Engineer: This site mixes charged side chains with aromatic rings and small polar groups, so a binder has to cover greasy surface while finding partners for the polar atoms it buries. The target is the RNA polymerase sigma factor SigS from Salimicrobium, and the binder is a nanobody.

Target sequence: MDINSFPEYYGLVAEVLNRLNIPSPHEDELQEAYFIYHKCVENYDPSLSKFSTYYYQELKYHFRSVLRKAKHREQLLKKIMVLYPSSHIDHYFLQPPLDEREAQIYHFSMEGYSTSDIASLLSISKSTVLRERKKLQRKFSTYVSTPSD

Starting binder: QVQLQESGGGLVQAGGSLRLSCAASGNTDSIDAMGWYRQAPGKERELVASIYHPDETKYADSVKGRFTISRDNAKNTVYLQMNSLKPEDTAVYYCAAAVFRSGRQRMNDEDNVKYWGQGTQVTVSS

A model of the two together, with the target as the first chain:
Amino acid sequence: MDINSFPEYYGLVAEVLNRLNIPSPHEDELQEAYFIYHKCVENYDPSLSKFSTYYYQELKYHFRSVLRKAKHREQLLKKIMVLYPSSHIDHYFLQPPLDEREAQIYHFSMEGYSTSDIASLLSISKSTVLRERKKLQRKFSTYVSTPSD
Amino acid sequence: QVQLQESGGGLVQAGGSLRLSCAASGNTDSIDAMGWYRQAPGKERELVASIYHPDETKYADSVKGRFTISRDNAKNTVYLQMNSLKPEDTAVYYCAAAVFRSGRQRMNDEDNVKYWGQGTQVTVSS
């Protein structure tokens, strides 16, 4: 098995992506698949399977994880849209006091970053990010309910 | 959830042939491998043949050269062509489907099998 043989696997990569309903074009996915290919070359055990079997399974696991993270980001955006009523400009001027961490998490949430992304960016745990988001939701809910919308 | 429907079992004389089919329905895109287990009376269930995406096949030593597993992806169906049948091949044959969490998992570990068919009897008379 040769590290320079990645182009031989373009069809296999496309098959995985198609079975996961990931639409073309696959430019970014091919770059990710190349990285995974290199790791698979390093970790391949020929006593267990053919390389194509091993690589197929590792690709599938990886892209399923990507899709799960994308779903979580989408669900977060739907929750954040509840925090963005049509009067967001007025709410901005009436927002509760936020400490530095709260403000950072609020800012990244408005930019569409996931819990995992925010945790990585701020070098804190996912559980800390989740706890702070719940705190923010309560703070903003209180201010929104006061002006009768 | 996946449902597996087996067919093709029966009675055959030694030296004869049978072809088993297993049609998968439901969320079949989650399946990483399919195969056939068999269980003779009083014996442990054993993996006979397996097929992995994209195309790797594996066989028990006792059936190599006589049995061939194949897949029709358009029909989500796996076949076991059984030739040169022996009385020792008499068993209930079960279609099995595995869902893996890593590239190191295999069908011969029954814990990886998530879906089982109802079983079909194969009887080989001497």

Analyst: All the structures and binding effects here are computed, and none is measured. Numbering runs sequentially along each chain, with no antibody scheme. Each variant is compared with the parent sequence, the best design up to that point.

Engineer: The binder's Glu56, in CDR2, lies against the target's Ser49, Lys50 and Thr53, hydrogen bonding to Thr53 and the Lys50 backbone. Arg106, in CDR3, rests on the target's Leu48 and bonds to its backbone. Would asparagine in place of Glu56, with threonine in place of Arg106, be a gain or a loss?

Analyst: A large predicted loss, with no reliable bound arrangement. Asparagine is shorter and uncharged, so it may miss glutamate's partners, but this pair cannot separate the two swaps.

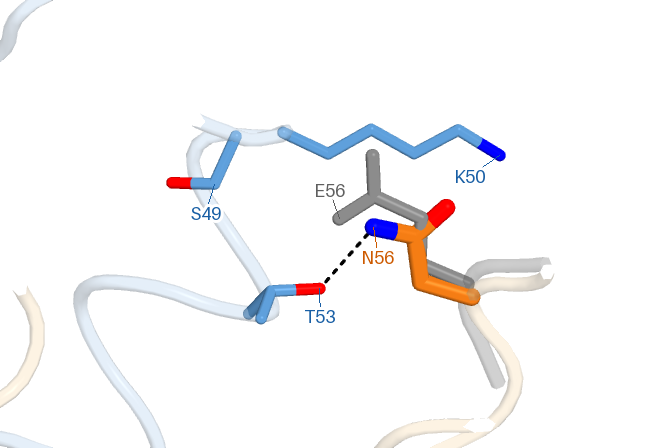
Asparagine in place of Glu56 near the target's Ser49, Lys50 and Thr53, with the old side chain gray, the new one orange and target residues blue. Only one of the repeated predictions is pictured each time, with dashes for its possible hydrogen bonds; a bond that most other predictions lack is treated as absent in the text.

Engineer: The binder's Pro54 sits against the target's Ser52 and Tyr56, while its Ser102 grazes the target's Gln57 and Glu58. Is the binder improved by alanine in place of Pro54 and glycine in place of Ser102?

Analyst: It appears not; predicted binding worsens. Gly102 gains a backbone hydrogen bond to the target's Gln57, but Ala54 makes no lasting contact. Losing proline's packing and rigidity may outweigh that gain.

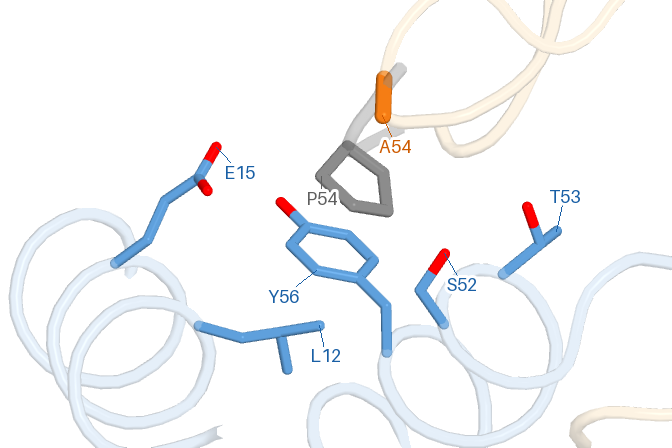
Alanine in place of Pro54, with the target's Ser52, Thr53 and Tyr56.

Engineer: The binder's His53 hydrogen bonds to the target's Arg19 and packs against both Arg19 and Tyr56. Should I expect tyrosine in place of His53, with threonine in place of Arg106, the Leu48 contact, to leave binding intact or change it?

Analyst: Change it, for the better, by prediction, and both swaps enter the parent sequence. Tyr53 keeps histidine's contacts, while Thr106 only brushes the target's Leu48. The larger ring may fit better, though neither swap is isolated. Since Thr106 is tolerated here, Asn56 looks the likelier cause of the earlier loss.

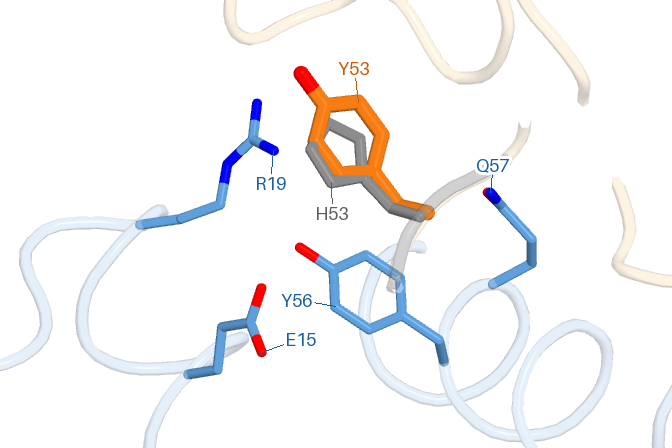
Tyrosine in place of His53, with the target's Arg19 and Tyr56.

Engineer: In CDR3, Phe100 now just reaches the target's Gln57, and Gly103's backbone bonds to the target's Glu58. Would binding be better or worse with methionine in place of Phe100 and arginine in place of Gly103?

Analyst: Worse, the prediction suggests. Arg103 forms a salt bridge with the target's Glu58 and lies against Tyr61, while Met100 grazes the target's Arg64. However, the binder's Asp32 and Tyr52 lose their contacts with the target's Gln57 and Thr53, so the new bridge may come with a costly shift.

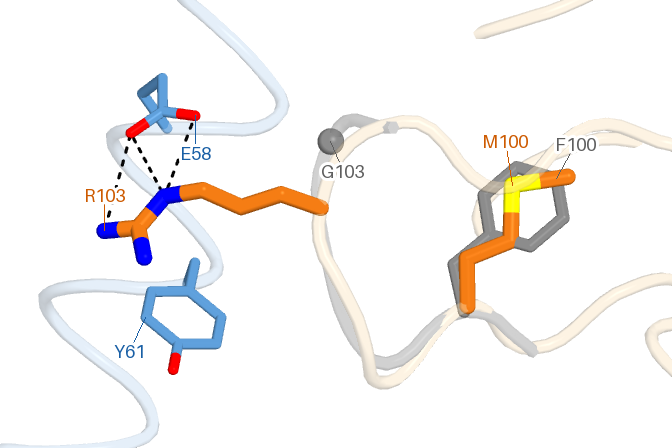
Arginine in place of Gly103 and methionine in place of Phe100, with the target's Glu58 and Tyr61 and the old binder laid onto the new pose.

Engineer: The binder's Glu56 still bonds to the target's Thr53 and Lys50 backbone. Does aspartate in place of Glu56 make a better or a worse binder?

Analyst: A far worse one in the model, with no dependable pose. The charge is unchanged and the chain is one carbon shorter, which suggests that reach matters.

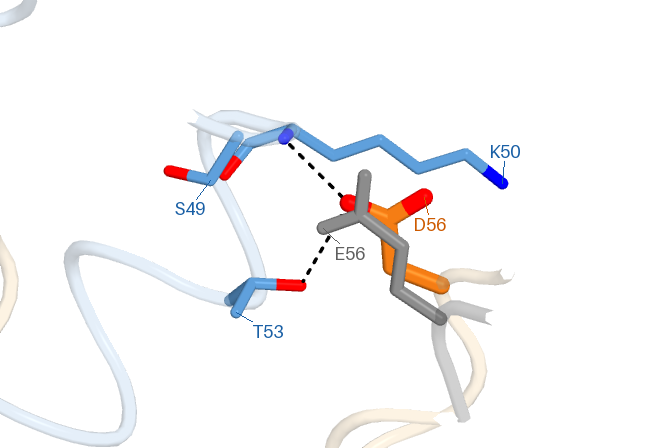
Aspartate in place of Glu56, with the target's Ser49, Lys50 and Thr53.

Engineer: Lys58, in CDR2, hydrogen bonds to the backbone of the target's Leu48. What does histidine in place of Lys58 do to binding?

Analyst: It weakens predicted binding. His58 hardly meets that leucine, and the binder's Pro54 comes off the target's Ser52. A short ring probably cannot reach the carbonyl as lysine's flexible amine does.

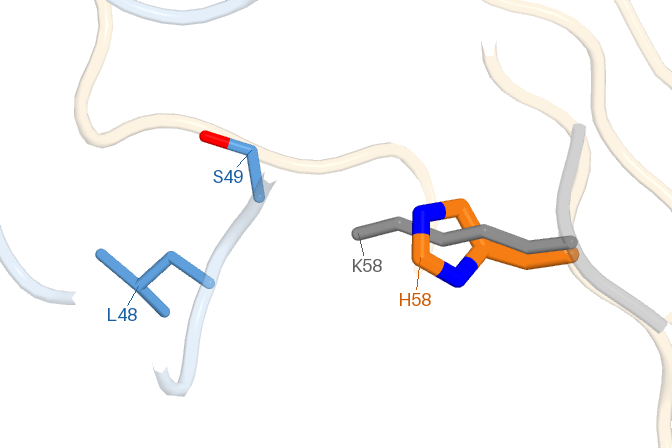
Histidine in place of Lys58, with the target's Leu48 and Ser49.

Engineer: The binder's Tyr53 bonds to the target's Arg19, and its Gly103 to the target's Glu58. Would phenylalanine in place of Tyr53, with tryptophan in place of Gly103, be a gain or a loss?

Analyst: A heavy computed loss, leaving the pose uncertain. One swap removes a hydroxyl and the other puts a bulky ring where there was no side chain; either could contribute.

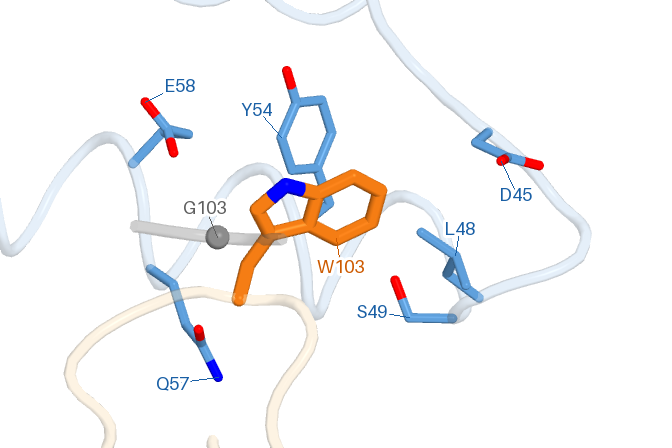
Tryptophan in place of Gly103, with target residues including Tyr54, Gln57 and Glu58.

Engineer: The binder's Tyr53 also packs against the target's Arg19 and Tyr56. Is the binder improved by arginine in place of Tyr53?

Analyst: It appears not; predicted binding is about the same, and tyrosine stays. Arg53 still covers the target's Tyr56 but brings positive charge close to Arg19. That suggests the hydrogen bond is dispensable, though the contacts don't explain why the like charges cost so little.

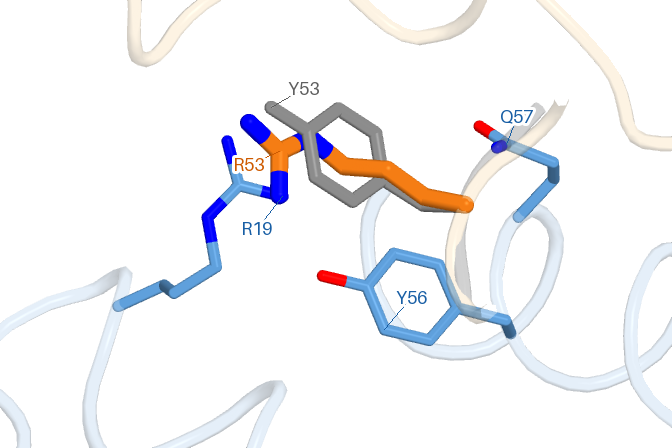
Arginine in place of Tyr53, with the target's Arg19 and Tyr56.

Engineer: In CDR3, Arg101 skims the target's Tyr61, and Arg104 rests on the target's Leu48 and bonds to the Asn43 backbone. Should I expect phenylalanine in place of Arg101 and leucine in place of Arg104 to leave binding intact or change it?

Analyst: Change it, much for the worse; the prediction finds no convincing pose. Two charged hydrogen bond donors become greasy groups, which may suit this partly polar surface poorly. Their separate effects are unknown.

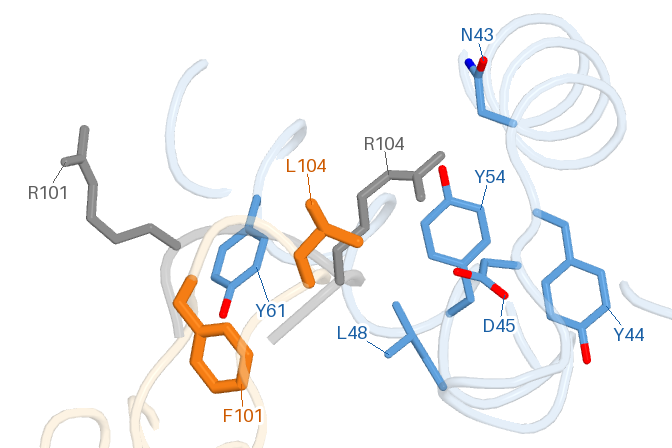
Leucine in place of Arg104 and phenylalanine in place of Arg101, laid onto the earlier pose, with the target's Asn43, Leu48 and Tyr61.

Engineer: The binder's Tyr52 leans on the target's Thr53. Would binding be better or worse with isoleucine in place of Tyr52?

Analyst: Worse, as modelled. Ile52 keeps that contact, but CDR1's Asp29 and Ile31 lose backbone bonds to the target's Lys60, despite new bonds elsewhere. The ring may help seat the neighbouring loop.

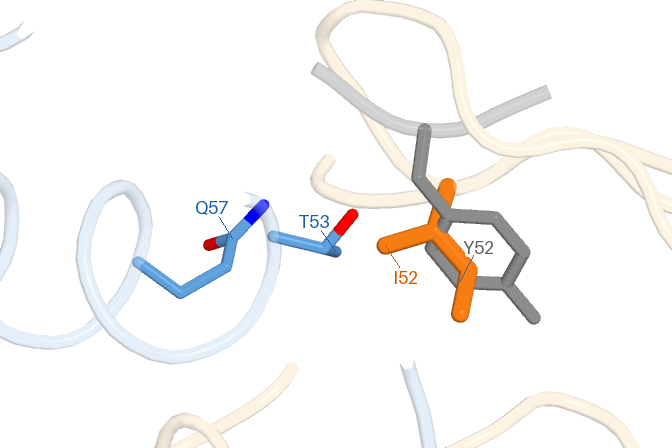
Isoleucine in place of Tyr52, with the target's Thr53 and Gln57.

Engineer: The binder's Pro54 packs against the target's Ser52 and Tyr56. Does serine in place of Pro54 make a better or a worse binder?

Analyst: A worse one, by prediction. Ser54 turns to the target's Thr53 and hydrogen bonds there. As with alanine, proline's original packing is gone, and a polar contact apparently does not repay it.

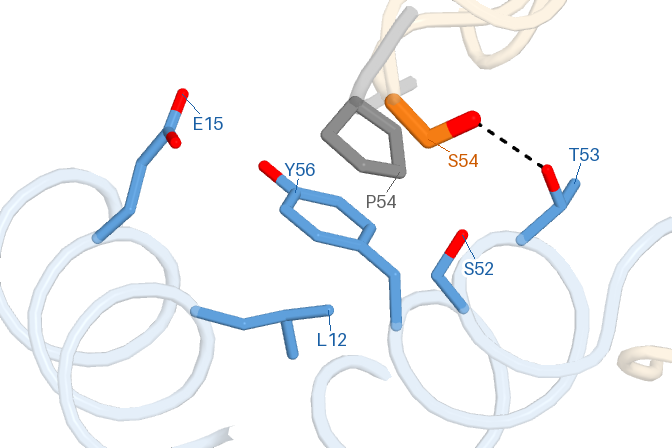
Serine in place of Pro54, with the target's Ser52, Thr53 and Tyr56.

Engineer: What does glutamine in place of Glu56, the binder residue bonded to the target's Lys50 and Thr53, do to binding?

Analyst: It weakens predicted binding, though less than aspartate does. Gln56 keeps the same packing and hydrogen bonds. Length seems to preserve the fit, while the negative charge probably adds strength near the target's Lys50.

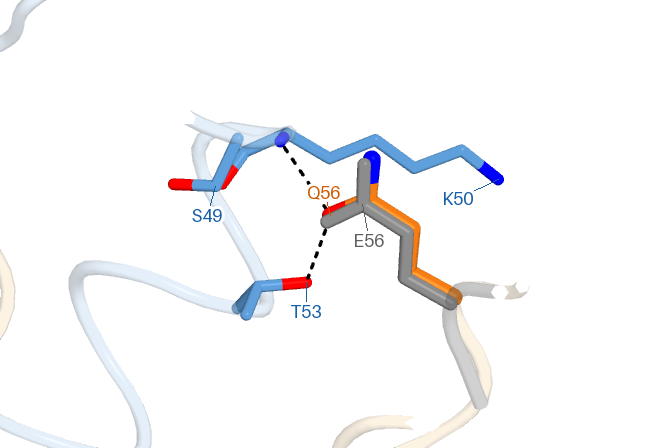
Glutamine in place of Glu56, with the target's Ser49, Lys50 and Thr53.

Engineer: The binder's Glu56 also lies along the target's Ser49. Would tyrosine in place of Glu56 be a gain or a loss?

Analyst: A large predicted loss, without a settled pose. A rigid, uncharged ring probably cannot reproduce the carboxylate's bonding geometry.

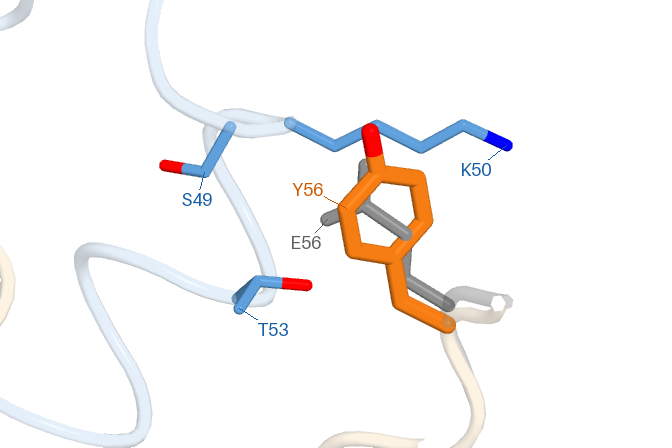
Tyrosine in place of Glu56, with the target's Ser49, Lys50 and Thr53.

Engineer: Is the binder improved by tryptophan in place of Glu56, beside the target's Lys50, and isoleucine in place of Phe100, which grazes the target's Gln57?

Analyst: It appears not; computed binding worsens sharply, and no pose is trustworthy. Losing glutamate could explain this, so little can be said about Ile100.

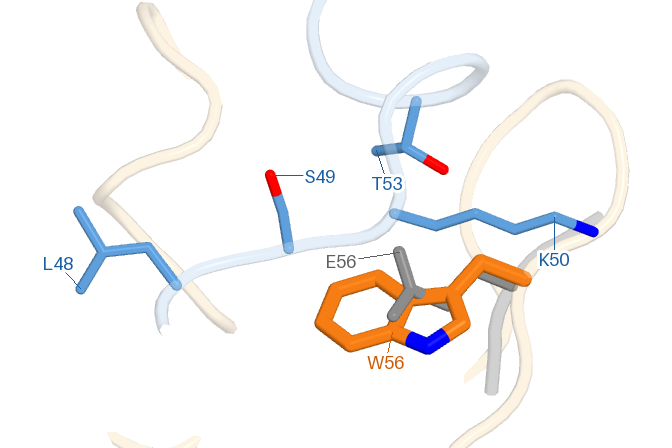
Tryptophan in place of Glu56, with the target's Leu48, Ser49, Lys50 and Thr53.

Engineer: Asn108, in CDR3, makes no lasting contact with the target. Should I expect leucine in place of Asn108 to leave binding intact or change it?

Analyst: Change it, for the better, in the prediction, so Leu108 joins the parent sequence. It makes no steady contact either, but the binder's Gln105 now packs against the target's Tyr44 and Asp45 and bonds to the Asp45 backbone. Meanwhile the binder's Arg104 releases the target's Asn43, and its Asp32 releases Gln57. Leucine probably acts indirectly, by reshaping the loop.

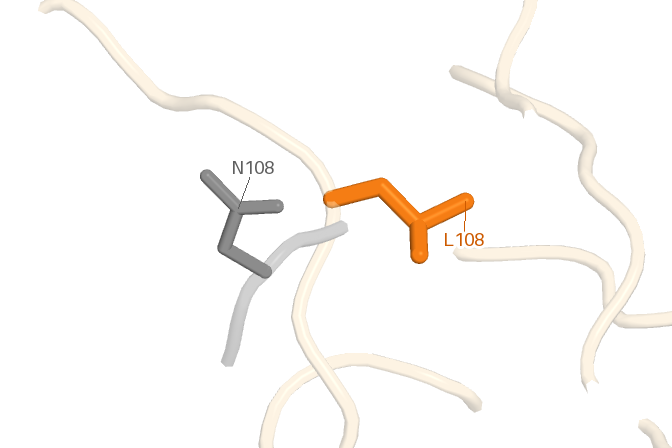
Leucine in place of Asn108, with the old binder laid onto the new pose and no target residue close enough to draw.

Engineer: The binder's Tyr53 still meets the target's Arg19 and Tyr56, while its Arg104 now brushes the target's Tyr54, Gln57 and Glu58. Would binding be better or worse with isoleucine in place of Tyr53 and proline in place of Arg104?

Analyst: Much worse, the model suggests. Ile53 keeps only the target's Tyr56, and Pro104 has no steady partner. A short, branched side chain may cover too little, or proline may distort CDR3.

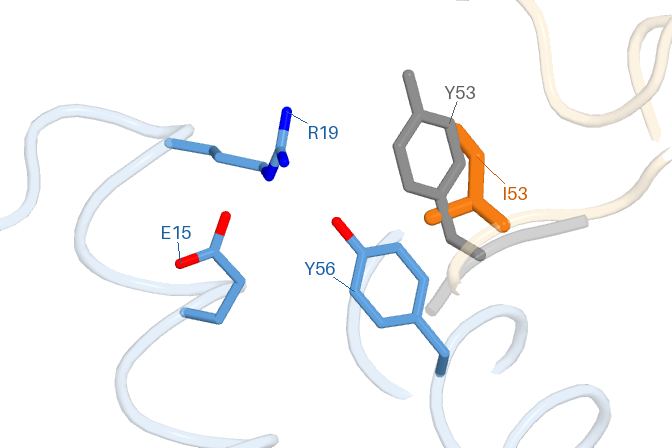
Isoleucine in place of Tyr53, with the target's Arg19 and Tyr56.

Engineer: The binder's Gly103 now skims the target's Tyr54 and Glu58, and its Glu56 keeps its bonds to the target's Lys50 and Thr53. Do tryptophan in place of Glu56 and arginine in place of Gly103 make a better or a worse binder?

Analyst: A far worse one, as computed. Trp56 packs in the same area without those hydrogen bonds, and the binder's Lys58 loses its bond to the target's Leu48. Arg103 again pairs with the target's Glu58, apparently without making up the difference.

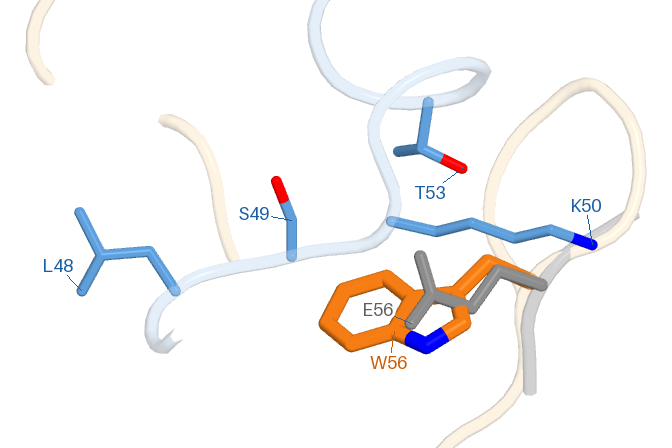
Tryptophan in place of Glu56, with the target's Leu48, Ser49, Lys50 and Thr53.

Engineer: The binder's Gln105 nestles among the target's Tyr44, Asp45, Leu48 and Tyr54, bonding to Ser49 and the Asp45 backbone. What does glutamate in place of Gln105 do to binding?

Analyst: It greatly weakens predicted binding. Glu105 leaves that patch and only grazes the target's Gln57, and the binder's Thr106 and Met107 lose contacts too. Glutamate lacks the amide's hydrogen bond donor and would probably be repelled by the target's Asp45.

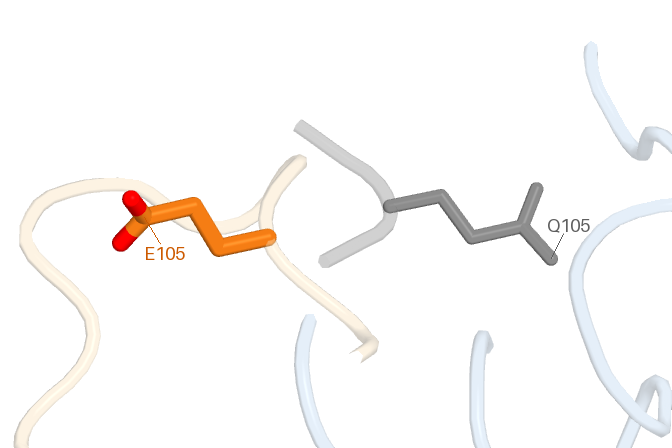
Glutamate in place of Gln105, with the old binder laid onto the new pose and no target residue close enough to draw.

Engineer: Which design comes out best overall?

Analyst: The one with tyrosine in place of His53, threonine in place of Arg106 and leucine in place of Asn108. It is predicted to bind far better than the starting design, with a confidently modelled interface.

Final binder: QVQLQESGGGLVQAGGSLRLSCAASGNTDSIDAMGWYRQAPGKERELVASIYYPDETKYADSVKGRFTISRDNAKNTVYLQMNSLKPEDTAVYYCAAAVFRSGRQTMLDEDNVKYWGQGTQVTVSS

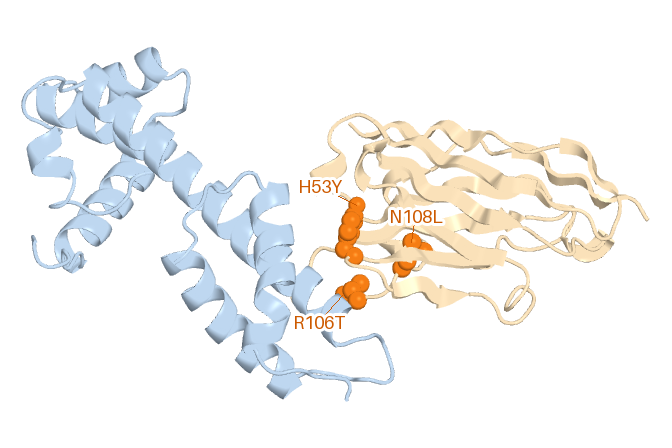
The whole final complex, with the target pale blue, the binder pale orange and side chains that differ from the start as orange spheres.

Engineer: So what does this target want from a binder?

Analyst: In CDR2, the predictions favor glutamate at 56, with both the reach and the charge for the target's Lys50 and Thr53. They favor a ring at 52, proline at 54, lysine at 58 for the target's Leu48 backbone, and tyrosine or arginine at 53 against the target's Tyr56. CDR1 holds the target's Lys60 through backbone bonds and an Asp32 salt bridge, though no swap probes that loop. In CDR3, they favor a neutral amide at 105 beside the target's Asp45, with leucine at 108 apparently supporting the loop.

They argue against shorter, neutral or aromatic side chains at binder position 56 and negative charge at 105. Bulk at 103 and nonpolar residues at 104 also fare poorly, but only ever alongside other swaps, so those warnings are less certain.